# Mutating a minibinder against a Bacillaceae NlpC/P60 domain-containing protein

The target is an NlpC/P60 domain-containing protein from Bacillaceae.

Target sequence: MKKGFILLSVIFLFLVGQPLSKTSAATMDGNDIVNEAKQHIGVDYVYGGTTPNGFDCSGFTRYVYKEAAGISLPRSSSDQYDVGKSVSKDDLEPGDLVFFSNTYKSGISHAGIYVGNNKFISASSSKGIKIDSLSGGYWGPKYAGAKRIIK

Starting minibinder: SERRRRERREFLRRFLEHAEEFLVNGPDENPDLFQYVHMFRADPDLKDHPEFARIKELVEEFHRLTKPPPELQDKEAIRRVLEELREELRRVLQ

Folding the sequences together gives this model.
Amino acid sequence: MKKGFILLSVIFLFLVGQPLSKTSAATMDGNDIVNEAKQHIGVDYVYGGTTPNGFDCSGFTRYVYKEAAGISLPRSSSDQYDVGKSVSKDDLEPGDLVFFSNTYKSGISHAGIYVGNNKFISASSSKGIKIDSLSGGYWGPKYAGAKRIIK
Amino acid sequence: SERRRRERREFLRRFLEHAEEFLVNGPDENPDLFQYVHMFRADPDLKDHPEFARIKELVEEFHRLTKPPPELQDKEAIRRVLEELREELRRVLQ
Repeated sequence: MKKGFILLSVIFLFLVGQPLSKTSAATMDGNDIVNEAKQHIGVDYVYGGTTPNGFDCSGFTRYVYKEAAGISLPRSSSDQYDVGKSVSKDDLEPGDLVFFSNTYKSGISHAGIYVGNNKFISASSSKGIKIDSLSGGYWGPKYAGAKRIIK
Repeated sequence: SERRRRERREFLRRFLEHAEEFLVNGPDENPDLFQYVHMFRADPDLKDHPEFARIKELVEEFHRLTKPPPELQDKEAIRRVLEELREELRRVLQ
């Protein structure tokens, strides 16, 4: 009777503490990336653009990571795909880079930032900075992978 | 140079392919066509090329017509401009 009570108390403490610690760590760094990214919603797409006056896809991710984390990403989306650690789709966390292939060109051709809930923010050539679904009709079939830059 | 001419023609060929895809697949979002519009508008070797003067006019009109939110766009005007762009791209590529 006394041993079972002590075991139950220990189990409850571990369950509450351990799941939240993983989420809290990712939320602190990833939230800064996501918050910076969302400040630019509605900024126009500009080919070669790297500033809030207009972005292309990899110019946007580069700008956000520099501003929010002091990290200089490579200029092109294909080079950005070569940095960080690979992340499975099921393990995506806010702030992760997400990549798409075979859009306007073959290979890695678009990049964005995961914002949670199966959604990402990117500089869309048609609409500028906007949030889209990873399962959308255009983007879903083109998903190519993800990279974690922030530890 | 002959390499630059070949590169410009390859660009226009891909641009034509995406224009044709947009016209066939209808009103669904297709960011690939817009990518070629942006690349054309950003490259002086393309936008200021004498043989592409009419292409430039049509690209600028398409860009202007597609800036409003989709619900405010004149879809018939967009389609007509894109059909003319397709024909002009075909003519230049012959």

All structures and binding outcomes described here are computational predictions, and none has been measured.

## Step 1: D32E, Q35I and A42K

Mutating binder helix 2 with D32E, Q35I and A42K greatly reduces predicted binding, and the starting design is retained. Originally, D32 lies against target T103, Y104 and Y138 and forms hydrogen bonds to Y138 and the Y104 backbone. Binder Q35 hydrogen-bonds to target Y45 and touches Y104, while A42 rests on target Y47. The variant cannot be placed reliably on the target. A longer acid, a missing amide or crowding by lysine could each be responsible.

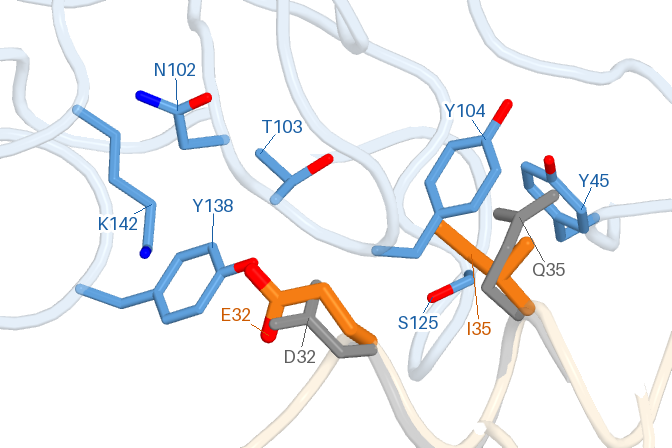
D32E and Q35I overlaid on the earlier design's pose, with old side chains gray, new ones orange and target residues, including Y45, Y104 and Y138, blue. These views use one predicted model apiece and draw its polar contacts as dashes; a bond that most other predictions lack is treated as absent in the text.

## Step 2: P31A, F34Q and H38T

With P31A, F34Q and H38T, also in helix 2, the design scores far below the start and is discarded. All three original residues meet target S125: P31 through a backbone hydrogen bond, F34 through packing, and H38 through both packing and a bond to the serine's backbone. They also touch target Y138, S126 and Y45, respectively. No dependable binding pose emerges, perhaps because removing three rings takes away too much fitted surface.

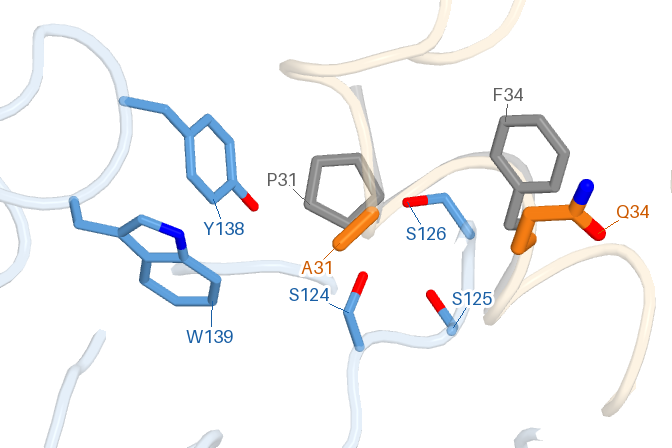
P31A and F34Q beside target S125, S126, Y138 and W139.

## Step 3: H18F, Q73Y and A77E

Predicted binding improves with H18F, Q73Y and A77E, and this variant becomes the best design so far. In helix 1, H18 only grazes target Y104, whereas the more hydrophobic F18 settles against it. Loop residue Q73 has no stable contact, but Y73 hydrogen-bonds to target K127, and binder T66 and P68 gain backbone hydrogen bonds to the same lysine. Position 77, in helix 5, stays off the interface. The added contacts plausibly explain the gain, although no single mutation can be credited.

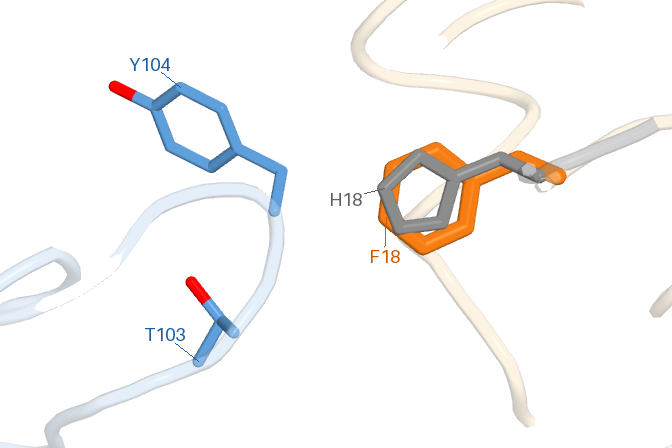
H18F with target T103 and Y104.

## Step 4: N25D, E29Q and K47R

The combination of N25D, E29Q and K47R leaves predicted binding essentially unchanged and is not kept. Binder positions 25, in a loop, and 47, in helix 3, have no lasting target contact in either form. Loop residue E29 hydrogen-bonds to target S126, while Q29 merely brushes target Y138. Elsewhere, binder Y73 gains packing against target K127, and binder Q35 loses packing against target Y45. These shifts may be minor or may offset one another.

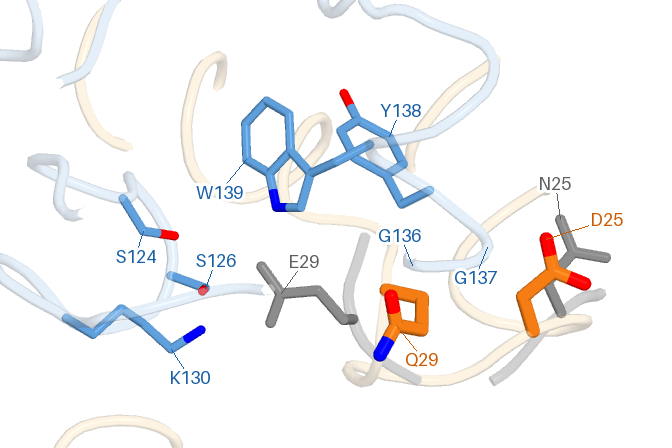
E29Q and N25D, with target residues including S126, K130 and Y138.

## Step 5: F52L

F52L scores about level with the best design so far, so F52 stays. Neither phenylalanine nor leucine at this binder loop position engages the target, and the model appears indifferent to which hydrophobic side chain sits there.

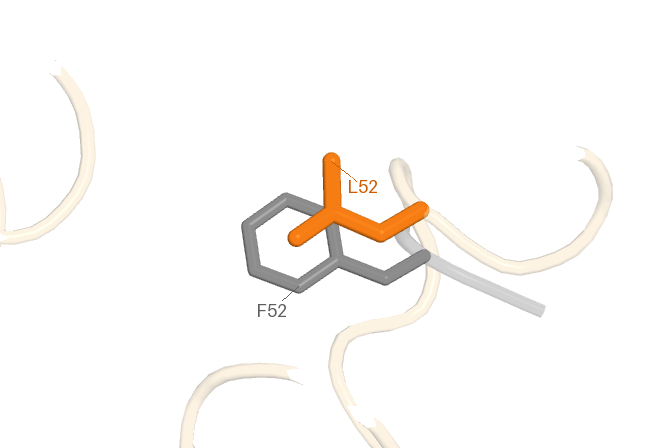
F52L, with no target residue near enough to draw.

## Step 6: L72E

The single mutation L72E improves predicted binding and is carried forward. Neither residue at this loop position makes a stable target contact, so direct contacts do not explain the gain. Glutamate may suit a solvent-facing site better than leucine, or may influence the loop that presents binder P70 and Y73 to target K127.

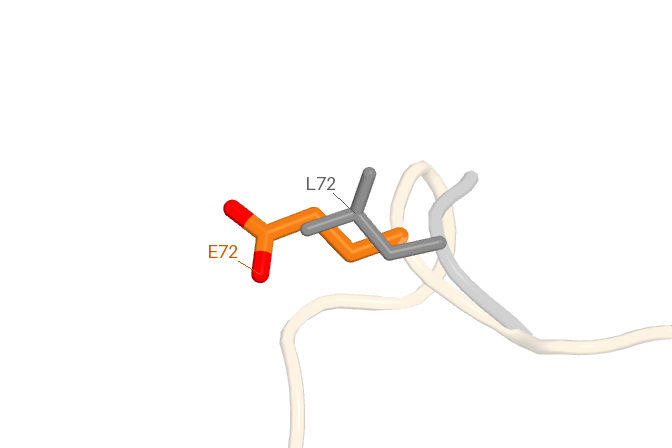
L72E, with no target residue within drawing range.

## Step 7: D28E

Predicted binding is effectively unchanged by D28E, which is not adopted. The mutation keeps the negative charge and lengthens the side chain by one methylene group. In this comparison, neither version of the loop residue holds a contact with the target, consistent with the neutral outcome.

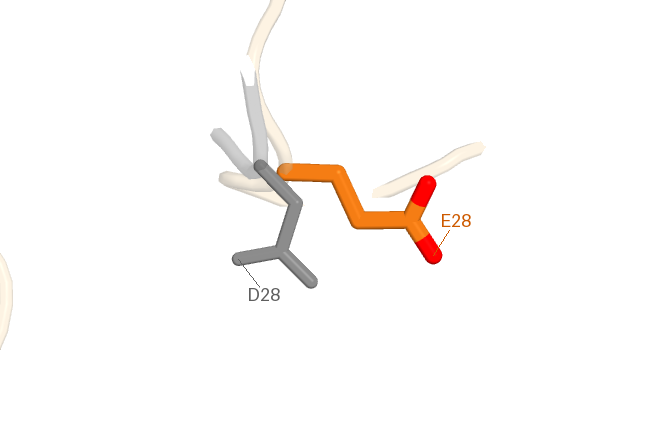
D28E, with no target residue close enough to appear.

## Step 8: F18W, M39Y and P70D

Together, F18W, M39Y and P70D score far below the best design so far and are dropped. Where F18 lies against target Y104, the larger W18 only skims T103 and Y104. In helix 2, Y39 keeps methionine's packing against target Y47 and Y104 and adds a hydrogen bond to Y104. Loop residue D70 replaces proline's packing against target K127 with a salt bridge. The new polar contacts do not rescue the variant. Poorer packing at 18, extra bulk at 39 and a looser loop without proline are all possible causes.

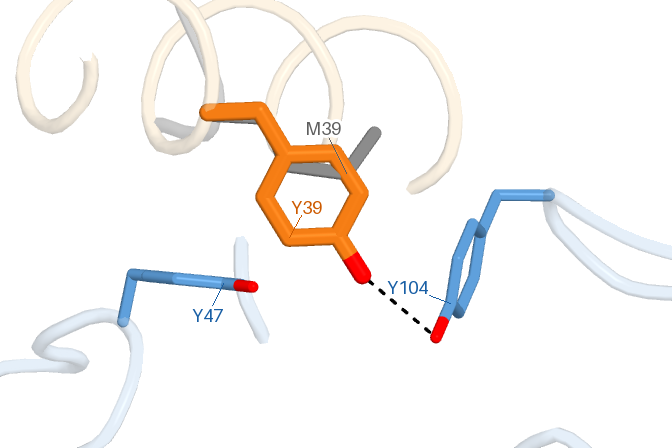
M39Y with target Y47 and Y104.

## Step 9: F34L

F34L reduces predicted binding, and phenylalanine is retained. Both side chains pack from helix 2 against target S125 and S126, so the partners stay the same. The difference may lie in the quality of the fit, since a flat aromatic ring can cover this stretch of target loop more broadly than a branched leucine.

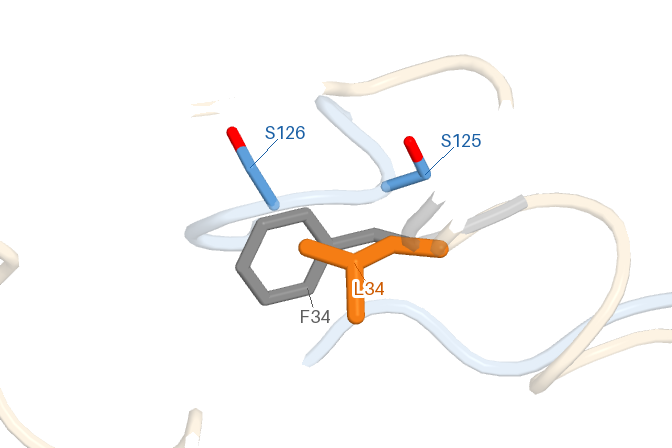
F34L next to target S125 and S126.

## Step 10: F34W, Y36W and K67F

A variant carrying F34W, Y36W and K67F shows greatly reduced predicted binding and is set aside. W34 still contacts target S125 and S126. In helix 2, Y36 lies against target Y104 and hydrogen-bonds to its backbone, but W36 hardly reaches that residue. Loop position 67 only grazes target K127 before and after, and binder N30 gains packing against target Y138. The clearest contact loss is at 36, but the difficulty of accommodating any of the three bulky replacements could matter as much.

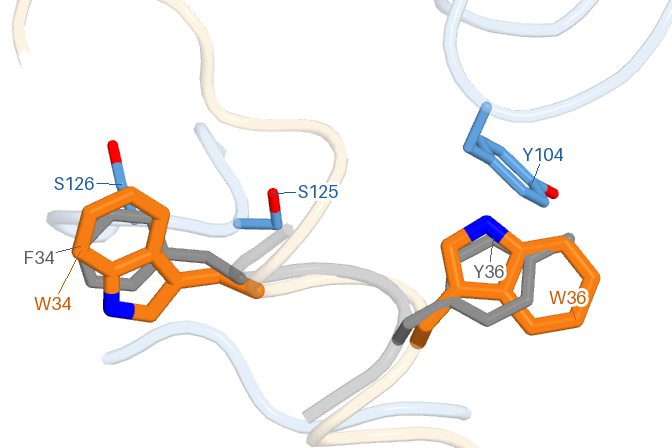
F34W and Y36W with target Y104, S125 and S126.

## Step 11: D32T

On its own, D32T scores far below the best design so far and is rejected. Threonine preserves the packing against target Y104 and the hydrogen bond to Y138, but loses the bond to the Y104 backbone and the packing against T103 and Y138. Binder F18 also loses its packing against target Y104. A carboxylate can accept hydrogen bonds through two oxygens, and a single hydroxyl seems unable to bridge the same two partners.

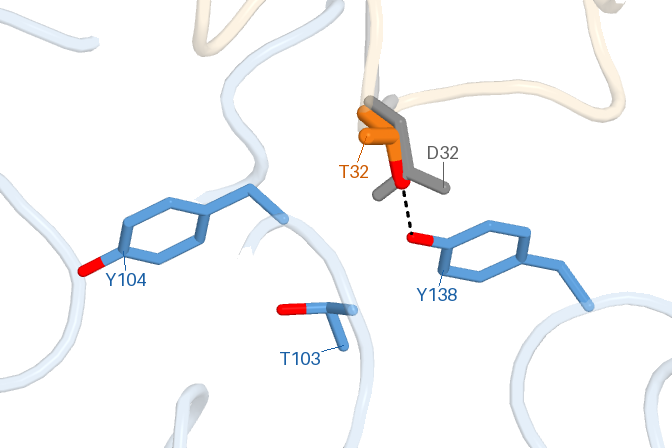
D32T among target T103, Y104 and Y138.

## Step 12: E29I, M39S and P70K

Predicted binding is sharply reduced by E29I, M39S and P70K, and none is kept. In the best design so far, E29 forms a salt bridge with target K130 while lying near the like-charged target D132; I29 has no stable contact. M39 spans target Y47 and Y104, whereas the short S39 scarcely reaches Y47. K70 trades proline's packing for a glancing contact with target K127, another positive residue. Lost hydrophobic packing and less favorable charges may both contribute.

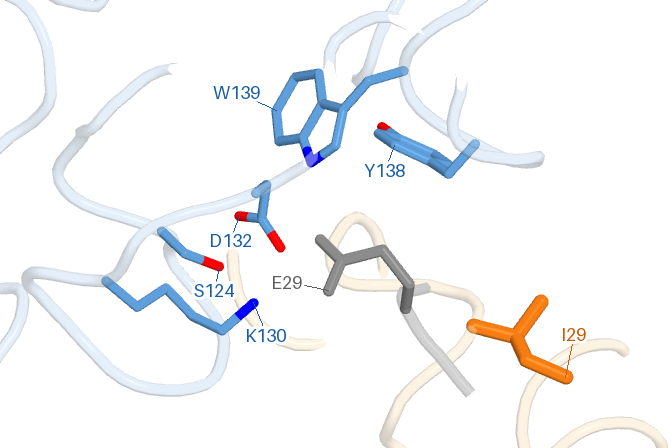
E29I, with target residues including K130, D132 and Y138.

## Step 13: D32L

D32L greatly reduces predicted binding, so aspartate remains. Leucine is similarly branched and still lies against target T103 and Y104, but it makes neither hydrogen bond and loses contact with target Y138. Both isolated substitutions at binder position 32 therefore give up the bond to the target Y104 backbone and the packing against Y138. This suggests that the site needs aspartate's polar geometry as well as its shape.

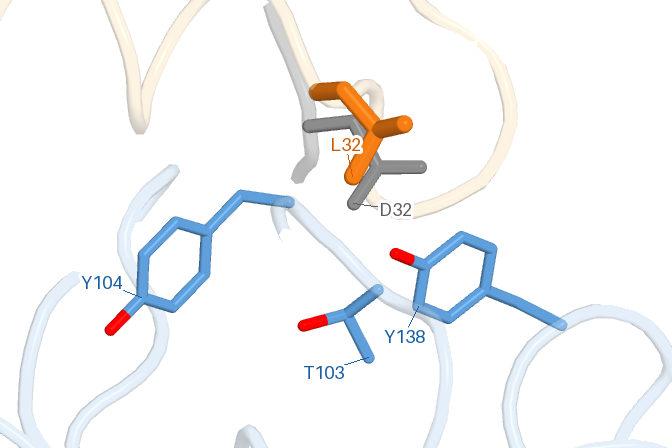
D32L with target T103, Y104 and Y138.

## Step 14: Y36M

With Y36M, predicted binding is about unchanged, and the mutation is not carried forward. Methionine gives up tyrosine's hydrogen bond to the target Y104 backbone and keeps only a marginal contact with that residue. These interactions thus appear dispensable, and their loss alone is unlikely to explain the large drop in step 10.

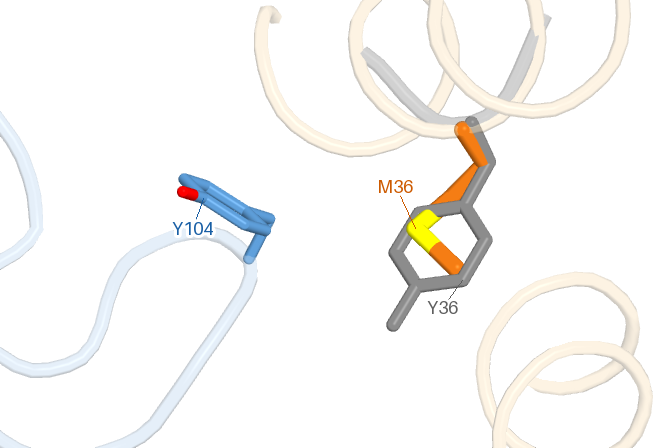
Y36M beside target Y104.

## Step 15: H49N

H49N scores roughly the same as the best design so far, which keeps its histidine. This binder loop position has no persistent target contact with either polar side chain, so the exchange has little evident bearing on the interface.

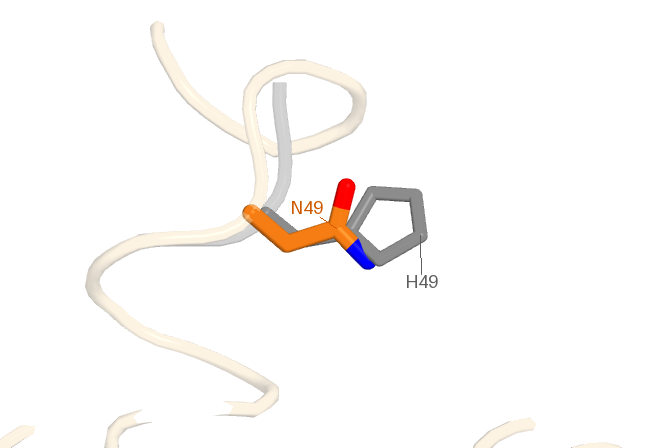
H49N, with no target residue near enough to show.

## Step 16: L23Q

The L23Q variant scores above the best design so far and replaces it. Loop position 23 makes no stable target contact as leucine or glutamine. Elsewhere, however, binder N30 gains packing against target Y138, and binder Q35 gains a backbone hydrogen bond to target S125. The effect is probably indirect, perhaps through a small adjustment of the loop leading into helix 2.

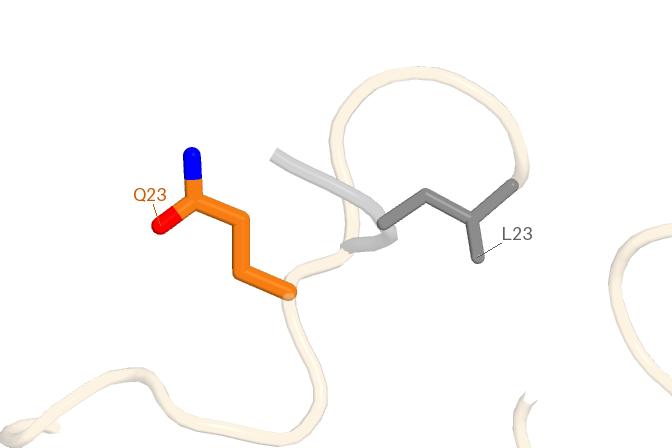
L23Q, with no target residue close enough to draw.

## Step 17: T66D

Introducing T66D in helix 4 reduces predicted binding, and threonine is kept. Aspartate maintains the backbone hydrogen bond to target K127 and adds a salt bridge with it, while binder E29 gains a hydrogen bond to target S126. These contacts do not account for the decline. One possibility is that stripping water from the new charge costs more than the salt bridge returns.

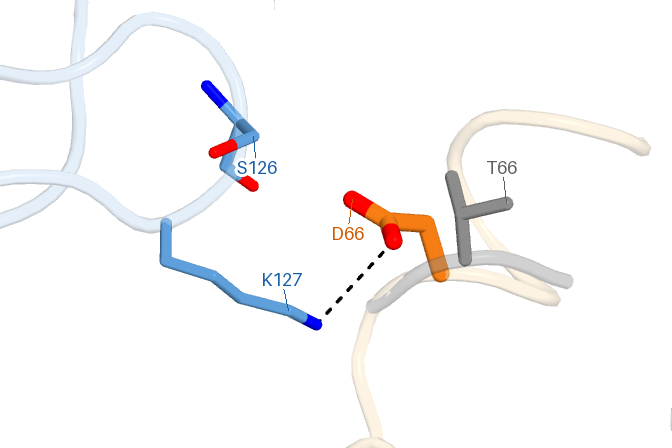
T66D near target S126 and K127.

## Step 18: H38F

H38F scores far below the best design so far and is not adopted. Phenylalanine preserves histidine's packing against target Y45 and S125 but cannot hydrogen-bond to the S125 backbone. A new bond from binder E29 to target S126 does not compensate. The site appears to need a ring with a polar nitrogen, although phenylalanine's greater size may also count against it.

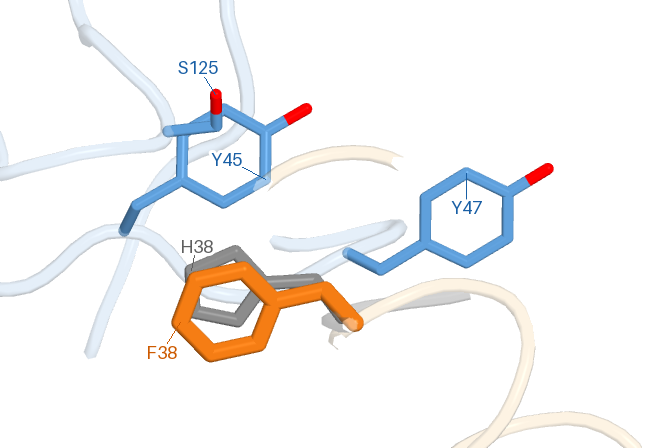
H38F with target Y45, Y47 and S125.

## The best design and what the target favors

The best design overall comes from step 16. It carries H18F, L23Q, L72E, Q73Y and A77E, scores far above the start and has a confidently predicted interface.

Final sequence: SERRRRERREFLRRFLEFAEEFQVNGPDENPDLFQYVHMFRADPDLKDHPEFARIKELVEEFHRLTKPPPEEYDKEEIRRVLEELREELRRVLQ

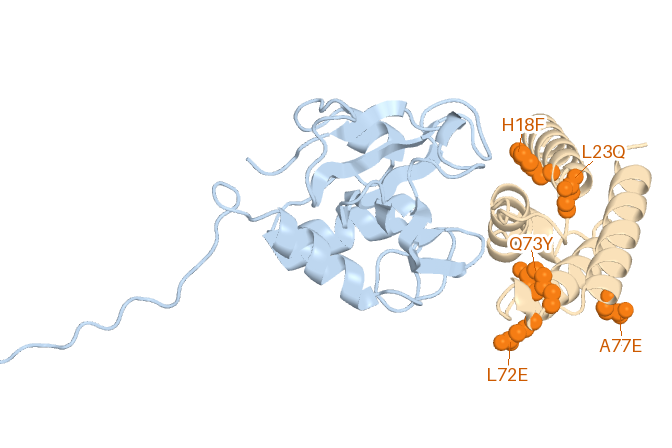
The whole final complex, with the target pale blue, the binder pale orange and side chains that differ from the start as orange spheres.

The predictions favor a binder whose helix 2 lies against the target's loop tyrosines and serines, anchored by specific hydrogen bonds. Single mutations give the firmest evidence: aspartate at 32 to bridge target Y138 and the Y104 backbone, histidine at 38 to reach the target S125 backbone, and phenylalanine at 34 to cover target S125 and S126. Binder P31, Q35, M39 and A42 complete this face and seem worth preserving, although they are mutated only in combinations. Position 36 accepts tyrosine or methionine.

Around that core, the favored design has phenylalanine at 18 against target Y104 and tyrosine at 73 bonded to target K127, both introduced alongside E77. That lysine also meets binder P70 and forms backbone hydrogen bonds with binder T66 and P68. Away from direct contact, the predictions prefer glutamine at 23 and glutamate at 72 to leucine.

The predictions argue against removing the hydrogen-bonding groups at 32 and 38 or the ring at 34. Tryptophan at 18, 34 or 36 and replacements of P70 warrant caution, since they occur only in poorly scoring combinations. An added salt bridge is no guarantee of better predicted binding, as both variants that pair a new aspartate with target K127 score below the designs they come from.